# Side-chain replacements in an antibody Fv directed at a ProQ/FinO domain

Target, a ProQ/FinO domain-containing protein from Enterobacteriaceae: MEKVKSLFPHLRAESGGFLPLKIGITNDFAAFLTEHPETELTLDEWSCAISCITTRQVYLLRTAVAGIPRYGLDGLPAGQVSECDAQNARRWLAVREKQKLKMKTMQEQTASTEKIER

Starting Fv: VH: QVQLQESGPGLVAPSQSLSITCTVSGFSLTRYQVNWVRQPPGKGLEWLGMIYLDGKAVYNSALKSRLSISKDNSKSQVFLKMNSLHTDDTARYYCARLYDLRFDYWGQGTTLTVSS VL: DIVLTQSPASLSASVGETVTITCRASGNIIKALAWYQQKQGKSPQLLVYYASRLADGVPSRFSGSGSGTQYSLKINSLQPEDFGSYYCQHIFRKPFTFGGGTKLEIK

A model of the two together, with the target as the first chain:
């Protein structure tokens, strides 16, 4: 992830994290590696970093609004968030909210059990 | 320096049409999206719609039958058109830049009065 | 459509006081909330985005908080330049609606 930030600073939002990415940007990175063989980031490392980036809450929130621009490796707009992708992002955000509530309940139950031990 | 400036007719009769132009500088309409917002005298802000980078627009559903938003990227201009004006359309009209889920820059606004 | 209910609609306060303005959303907007200040006769100006991040140049006496459907803007130690109207807005899904506004006046 840090190497992606260093190589492609234009993909970052001013407020931190990443702007919505171009569909197919991994193919563009593969082409970039062909032209820049000295690059110290492999395609596998890229794919792992992109998976982490695109599953973060701030990224999901940025992609939850249809029509928001997507950005390619050159930092220029390359398409936009579709209504389908926006609906999917909103569904994932709802799933994360349910998971946070479930974990909070489990923590409260565990804390109550530990207090009884005394 | 990011700037947006609205210009319009000021006074229009009922049932006629409105055309307001938002001229932008310091950023490109190929990279940022512009929204329209209005504010009736003494009242709150109402979102009217936005134009996407590809030139398609989305509108406030209550007004969409009367609204049209378009742009000319080469002239750095965004256009708001509204048909069948009522006196209720009297308001200050703003354009604003959308960036990363916020309206970070606004124009000064232009007042439209709809009166006989 | 997501409706933002802002309260109070108006508020009188003295310089040096601390005030809190609330914004309730009709559905979860997951911190996709901005606050704007509008002084009389002027355009709105961004204060806060993502519910709690201050825009550049905004004094630290302003703070935003909240999550889910409940959000607030707090102004510590009011200054004369803080009087005006305040609006919340969500940018979670279109339409990007605004709250009804809060007018903050000098007591």
């Amino acid at each position: 992830m840090e190497k992606v930030k260093s190589l492609f600073p234009h993909l970052r939002a001013e407020s931190g994290g990443f702007l919505p990415l171009k569909i197919g940007i991994t193919n563009d990175f593969a082409a970039f590696l062909t032209e820049h063989p000295e690059t110290e980031l492999t395609l596998d490392e890229w794919s792992c970093a992109i998976s982490c980036i695109t599953t973060r809450q701030v990224y999901l929130l940025r992609t939850a609004v249809a029509g928001i621009p997507r950005y390619g490796l050159d930092g220029l707009p390359a398409g936009q968030v579709s209504e389908c992708d926006a609906q999917n992002a909103r569904r994932w955000l709802a799933v994360r909210e349910k998971q946070k509530l479930k974990m909070k309940t489990m923590q409260e139950q565990t804390a109550s059990t530990e207090k009884i031990e005394r | 320096q990011v700037q947006l400036q609205e210009s319009g007719p000021g006074l229009v009769a009922p049932s006629q049409s409105l055309s307001i132009t938002c001229t932008v500088s310091g950023f490109s309409l190929t990279r940022y999206q512009v929204n329209w917002v209005r504010q009736p005298p003494g009242k709150g802000l109402e979102w009217l719609g936005m134009i996407y980078l590809d030139g398609k627009a989305v509108y406030n559903s209550a007004l969409k039958s009367r609204l049209s938003i378009s742009k000319d990227n080469s002239k750095s201009q965004v256009f708001l058109k509204m048909n069948s004006l009522h006196t209720d359309d009297t308001a200050r009209y703003y354009c604003a830049r959308l960036y990363d889920l916020r309206f970070d820059y606004w124009g000064q606004g232009t007042t439209l009065t709809v009166s006989s | 459509d997501i409706v933002l209910t802002q309260s109070p609609a108006s508020l009188s306060a003295s310089v040096g006081e601390t005030v809190t303005i609330t914004c309730r959303a009709s559905g979860n907007i997951i911190k996709a909330l901005a606050w704007y200040q509008q002084k009389q006769g002027k355009s709105p100006q961004l204060l806060v985005y993502y519910a709690s991040r201050l825009a550049d140049g905004v004094p630290s006496r302003f703070s935003g908080s909240g999550s889910g459907t409940q959000y607030s803007l707090k102004i510590n130690s009011l200054q004369p330049e803080d009087f005006g109207s305040y609006y919340c807005q969500h940018i979670f899904r279109k339409p990007f609606t605004f709250g009804g506004g809060t007018k903050l006046e000098i007591k």

The site combines a helical face (Q57, V58, L61, R62, R90, L93, E97), strand residues (G67, I68, P69, Y71, Q80) and loops (E14, S15, V65, P77). Target residues carry no prefix, while H: and L: mark the binder's heavy and light chains, each numbered sequentially rather than by an antibody scheme. All structures and effects described here come from computational prediction, and none has been measured.

Each variant is compared with the reference, the best design up to that point.

## 1. H:R31→Y

H:R31→Y, in CDR-H1, is predicted to diminish binding sharply. The arginine makes hydrogen bonds involving backbone atoms with Y71 and G75 and rests against P77. With tyrosine, the Fv cannot be placed reliably, which suggests that a rigid ring substitutes poorly for this flexible hydrogen-bond donor. Arginine stays.

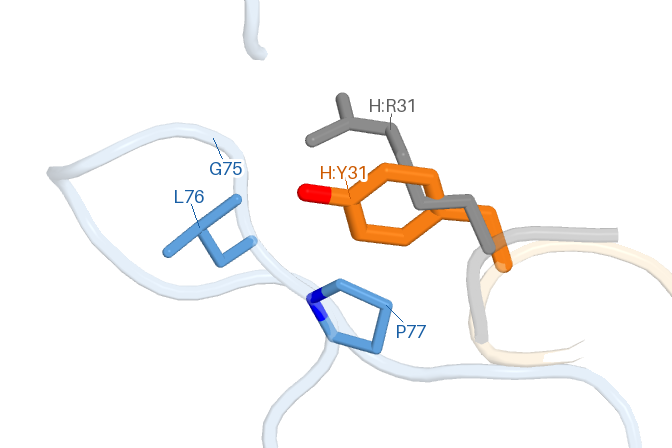
H:R31→Y near G75, L76 and P77, with the old side chain gray, the new one orange and target residues blue. Only one of the repeated predictions is pictured each time, with dashes for its possible hydrogen bonds; the discussion ignores those that don't recur across predictions.

## 2. H:Y52→S and L:I30→Y

With H:Y52→S and L:I30→Y together, predicted affinity is higher. In CDR-H2, serine still touches G67 but gives up contact with Q80 and a hydrogen bond to the A66 backbone. In CDR-L1, isoleucine meets only L93, whereas tyrosine spans L61, L93 and E97 and makes a backbone hydrogen bond with Q57.

Elsewhere, H:R102 forms a salt bridge with E14 as H:Y99 leaves it, H:D54 reaches Q80, and L:Y50 loses its hydrogen bond to R62. Broader coverage of the helices may help, but this variant cannot separate the two replacements. Both enter the reference.

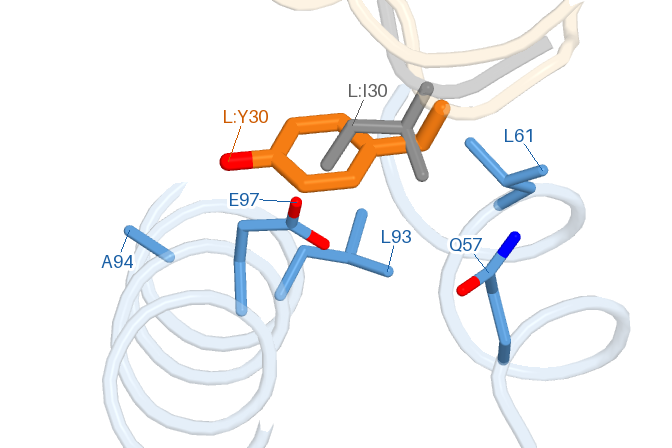
L:I30→Y beside Q57, L61, L93 and E97.

## 3. L:K31→R

L:K31→R leaves predicted affinity about the same. This CDR-L1 lysine only grazes Q57, and arginine grazes Q57 and L61. Exchanging positive side chains at the rim appears to matter little, and lysine is retained.

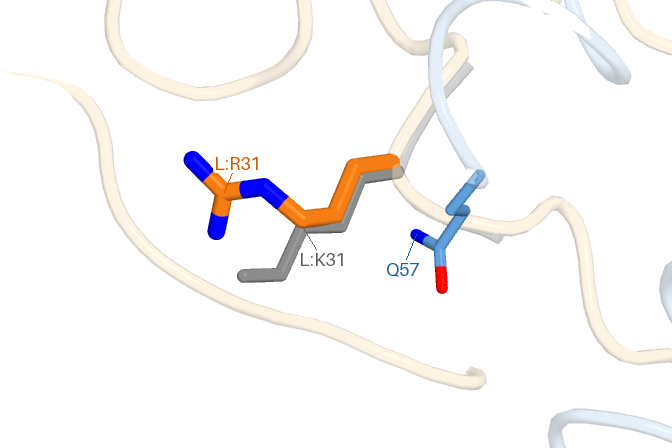
L:K31→R next to Q57.

## 4. H:Q33→P

H:Q33→P, in CDR-H1, is expected to enhance affinity. Glutamine hydrogen-bonds to the G67 backbone and lies against I68 and P69. Proline keeps only P69, while H:L98 takes over I68. The backbone hydrogen bonds from H:R31 to Y71 and from L:Y30 to Q57 also disappear, so contacts alone do not explain the gain. Proline may restrict the loop to a favorable shape. This variant becomes the reference.

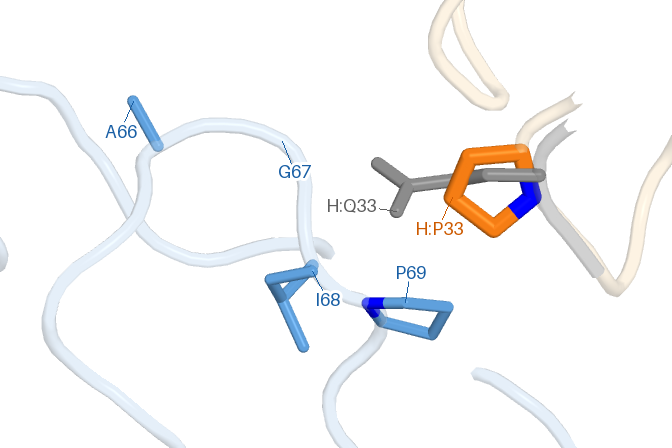
H:Q33→P alongside A66, G67, I68 and P69.

## 5. L:Y30→W and L:A32→E

The variant combining L:Y30→W and L:A32→E is predicted to bind far more weakly. In the reference, the tyrosine covers L93 and E97 and the alanine sits against L61, but the variant yields no dependable complex. A carboxylate beside hydrophobic L61 could be costly, as could the bulkier indole. Neither effect is isolated, and both replacements are dropped.

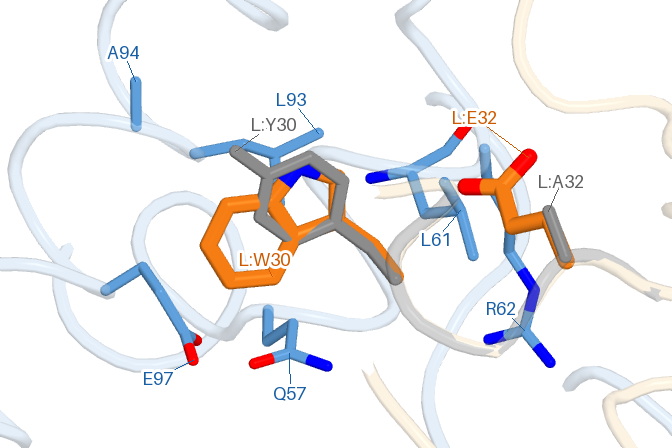
L:Y30→W and L:A32→E superimposed on the earlier design's pose, near L61, R62, L93 and E97.

## 6. L:R93→W

L:R93→W, in CDR-L3, is expected to reduce affinity greatly. Both side chains lie against R90, and farther away H:L98 loses I68 while H:D54 gains a backbone hydrogen bond with Q80. These shifts hardly account for so large a loss, although the bulky ring may fit poorly. The reference stands.

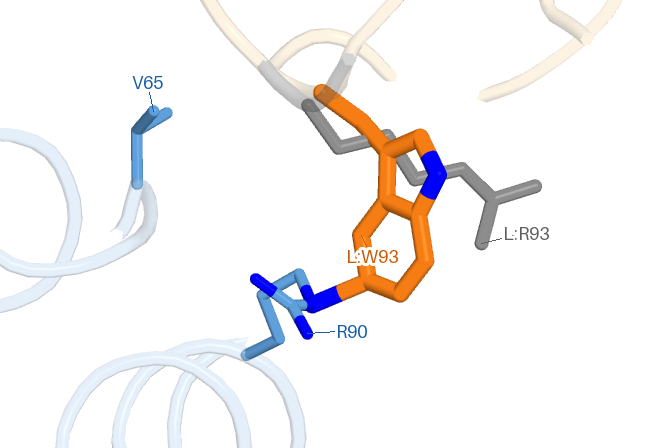
L:R93→W with V65 and R90.

## 7. L:Y30→I

Predicted affinity is much lower after L:Y30→I, which restores the starting residue. Isoleucine still meets L93 and E97 and adds Q57, but L:F92 and L:R93 both lose their packing against R90. Tyrosine may therefore help seat neighboring CDR-L3 on the helical face. This single replacement shows that L:Y30 matters in its own right, and it is kept.

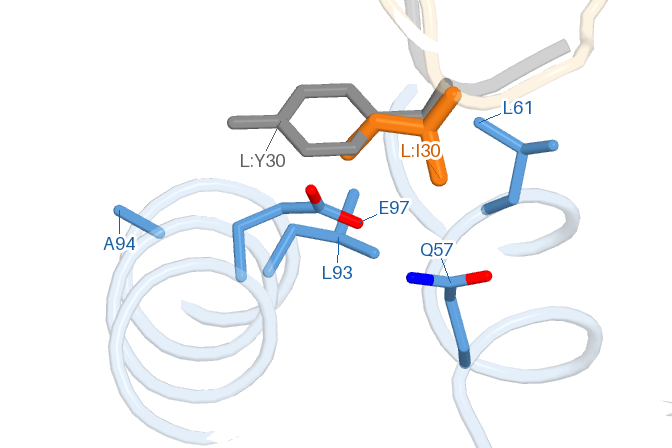
L:Y30→I facing Q57, L61, L93 and E97.

## 8. H:Y99→H

H:Y99→H, in CDR-H3, has little effect on predicted binding. The tyrosine now only brushes L19 and Y71, and histidine makes no consistent contact, so there is apparently little to lose. The replacement is not adopted.

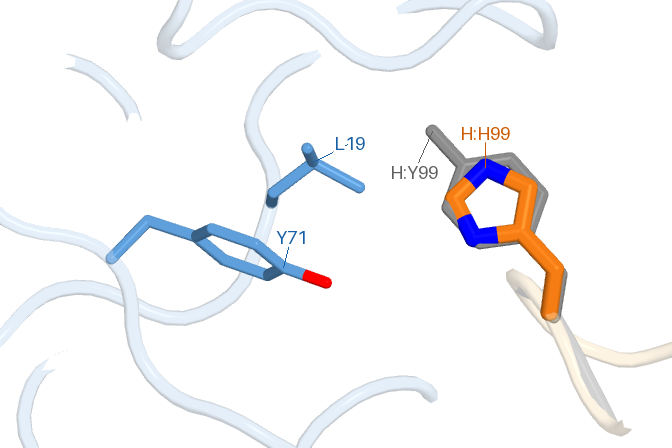
H:Y99→H near L19 and Y71.

## 9. H:L101→G

The H:L101→G variant is predicted to bind about as tightly as the reference. This CDR-H3 leucine lies against L61 and R62, contacts that glycine cannot maintain. Meanwhile, L:Y50 shifts from V58 to S15, H:P33 replaces H:L98 at I68, and H:D54 gains a backbone hydrogen bond with Q80. These adjustments may offset the missing side chain. Leucine remains in the reference.

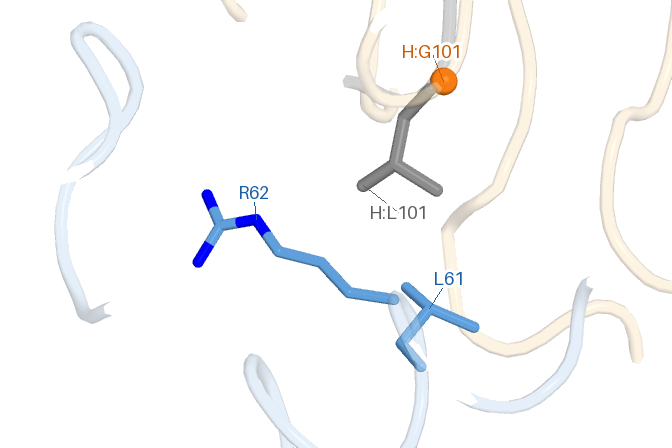
H:L101→G opposite L61 and R62.

## 10. L:I29→V

Expected affinity holds steady with L:I29→V in CDR-L1. Both residues make only glancing contact with L61, so shortening the side chain by one carbon probably removes little from the interface. Isoleucine stays.

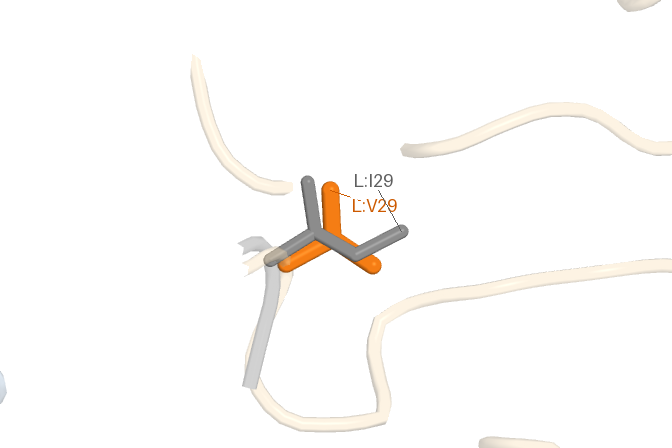
L:I29→V, with no target residue near enough to be drawn.

## 11. L:F92→Y

L:F92→Y, in CDR-L3, makes no appreciable difference to predicted affinity. Either ring nestles among L61, A64, R90 and L93. The shared aromatic surface seems to do the work, with no evident benefit from the hydroxyl, and phenylalanine is kept.

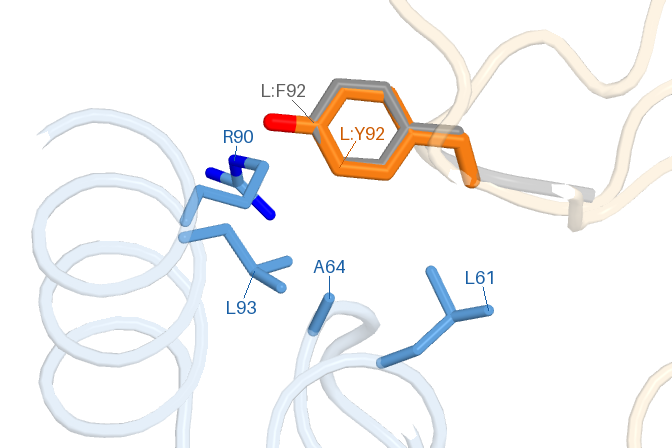
L:F92→Y among L61, A64, R90 and L93.

## 12. L:Y30→S

L:Y30→S is predicted to diminish binding severely. Serine touches L61 instead of L93 and E97. Although L:N28 picks up a hydrogen bond to E97, L:R93 no longer rests on R90. As with isoleucine, removing the ring disturbs packing at R90, consistent with a supporting role for tyrosine. The reference is unchanged.

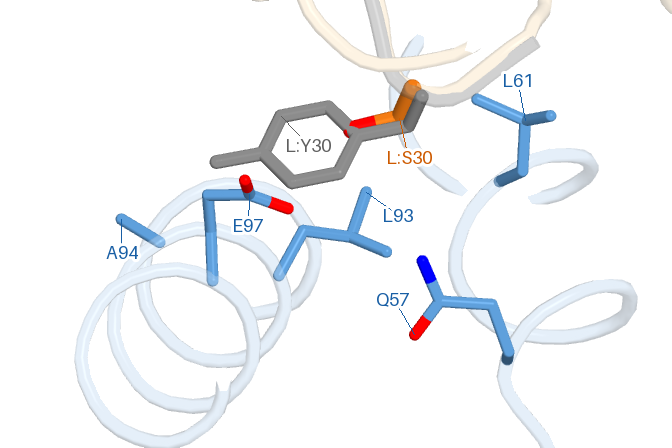
L:Y30→S near Q57, L61, L93 and E97.

## 13. H:P33→F and H:D100→E

Together, H:P33→F and H:D100→E are expected to reduce affinity by a large margin. Phenylalanine extends proline's P69 contact to G67 and I68, while H:L98 loses I68. In CDR-H3, glutamate preserves aspartate's hydrogen bond to S15 and salt bridge with R62. The contacts offer no clear cause. Lost loop rigidity or strain from the longer acid could each contribute, and neither replacement is carried forward.

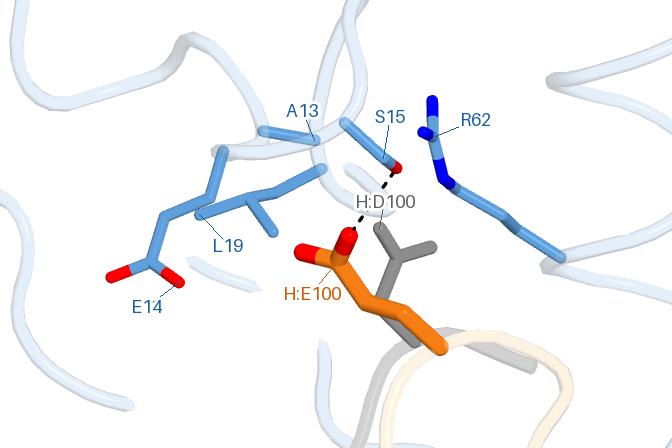
H:D100→E beside E14, S15, L19 and R62.

## 14. L:A32→G

L:A32→G, in CDR-L1, is predicted to boost binding. Alanine presses against L61, whereas glycine scarcely reaches it. The only addition elsewhere is the approach of L:D56 to the similarly charged E14, so new contacts do not explain the improvement. Removing the methyl group may relieve crowding or let the backbone relax. This variant becomes the reference.

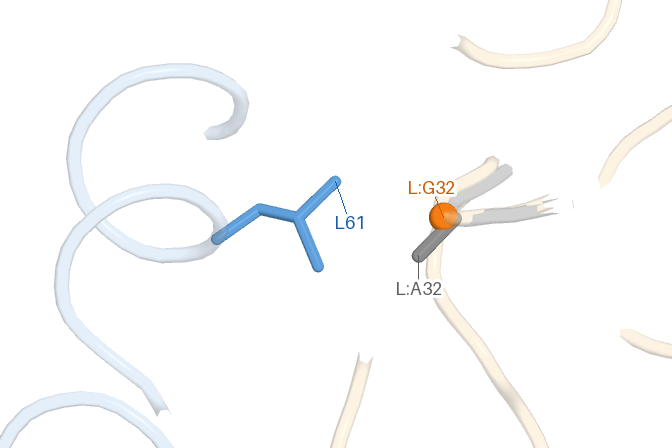
L:A32→G next to L61.

## 15. L:R93→S

Predicted affinity is essentially unchanged by L:R93→S. Arginine lies against R90 despite their shared positive charge, while serine only skims V65 and R90. H:L53 also loses contact with P77. Reduced repulsion may balance reduced packing, and arginine is retained.

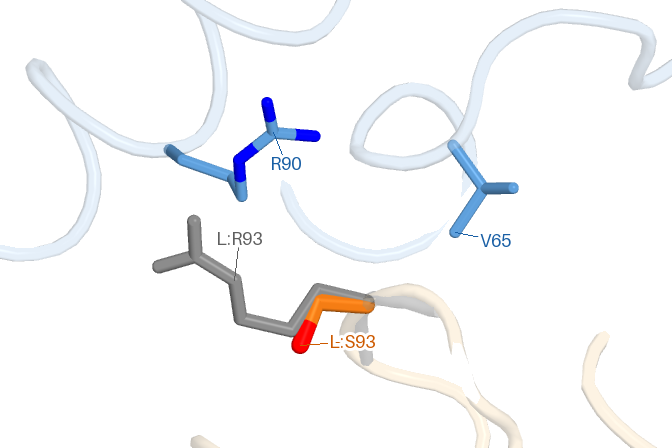
L:R93→S near V65 and R90.

## 16. L:Y50→M and L:R93→D

The variant carrying L:Y50→M and L:R93→D is expected to bind much like the reference. In CDR-L2, tyrosine's packing against V58 and L61 gives way to methionine's faint contacts with S15, V58 and R62. Aspartate turns the like-charge pairing with R90 into a salt bridge, while L:F92 loses L61. A gain and a loss may cancel, or both replacements may be nearly neutral. Neither is adopted.

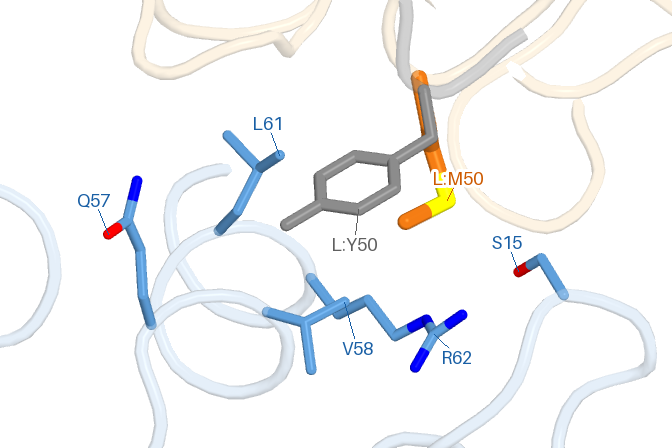
L:Y50→M with S15, V58, L61 and R62.

## The resulting design

The best design overall is variant 14, which carries H:Q33→P, H:Y52→S, L:I30→Y and L:A32→G. Its interface is modelled with confidence, and it is predicted to bind far more tightly than the starting Fv.

Final Fv: VH: QVQLQESGPGLVAPSQSLSITCTVSGFSLTRYPVNWVRQPPGKGLEWLGMISLDGKAVYNSALKSRLSISKDNSKSQVFLKMNSLHTDDTARYYCARLYDLRFDYWGQGTTLTVSS VL: DIVLTQSPASLSASVGETVTITCRASGNIYKGLAWYQQKQGKSPQLLVYYASRLADGVPSRFSGSGSGTQYSLKINSLQPEDFGSYYCQHIFRKPFTFGGGTKLEIK

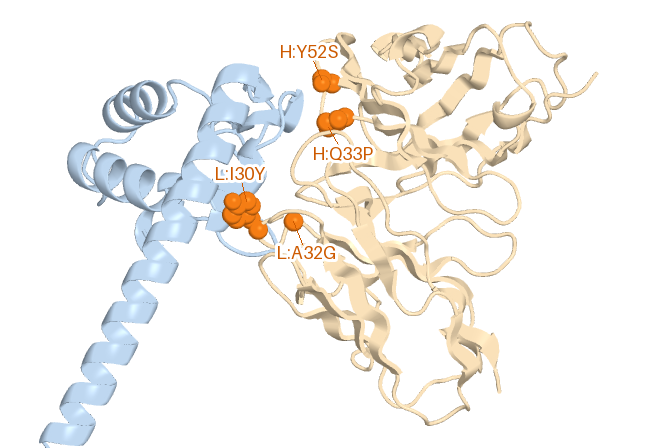
The whole final complex, with the target pale blue, the binder pale orange and side chains that differ from the start shown as orange spheres.

## What the predictions favor

On the helical face, the predictions favor aromatic packing: tyrosine at L:30 over L93 and E97, and phenylalanine or tyrosine at L:92 among L61, A64, R90 and L93. Glycine is preferred at L:32, beside L61. Along the strands and adjoining loop, they favor arginine at H:31 and proline at H:33, with H:L53 and H:L98 supplying hydrophobic contact. Serine at H:52 is compatible but is never tested alone.

The modelled polar contacts join H:D100 to S15 and R62, H:R102 to E14, H:D54 to Q80 and L:R53 to S15, although no variant isolates their value. L:29, L:31, H:99 and H:101 tolerate the replacements tried, and L:93 accepts serine.

The predictions argue against tyrosine at H:31, isoleucine or serine at L:30, and tryptophan at L:93. They also disfavor pairing L:Y30→W with L:A32→E, or H:P33→F with H:D100→E. Since proline at H:33 and glycine at L:32 each raise predicted affinity while touching the target less, this site appears to reward well-fitting loops more than added bulk.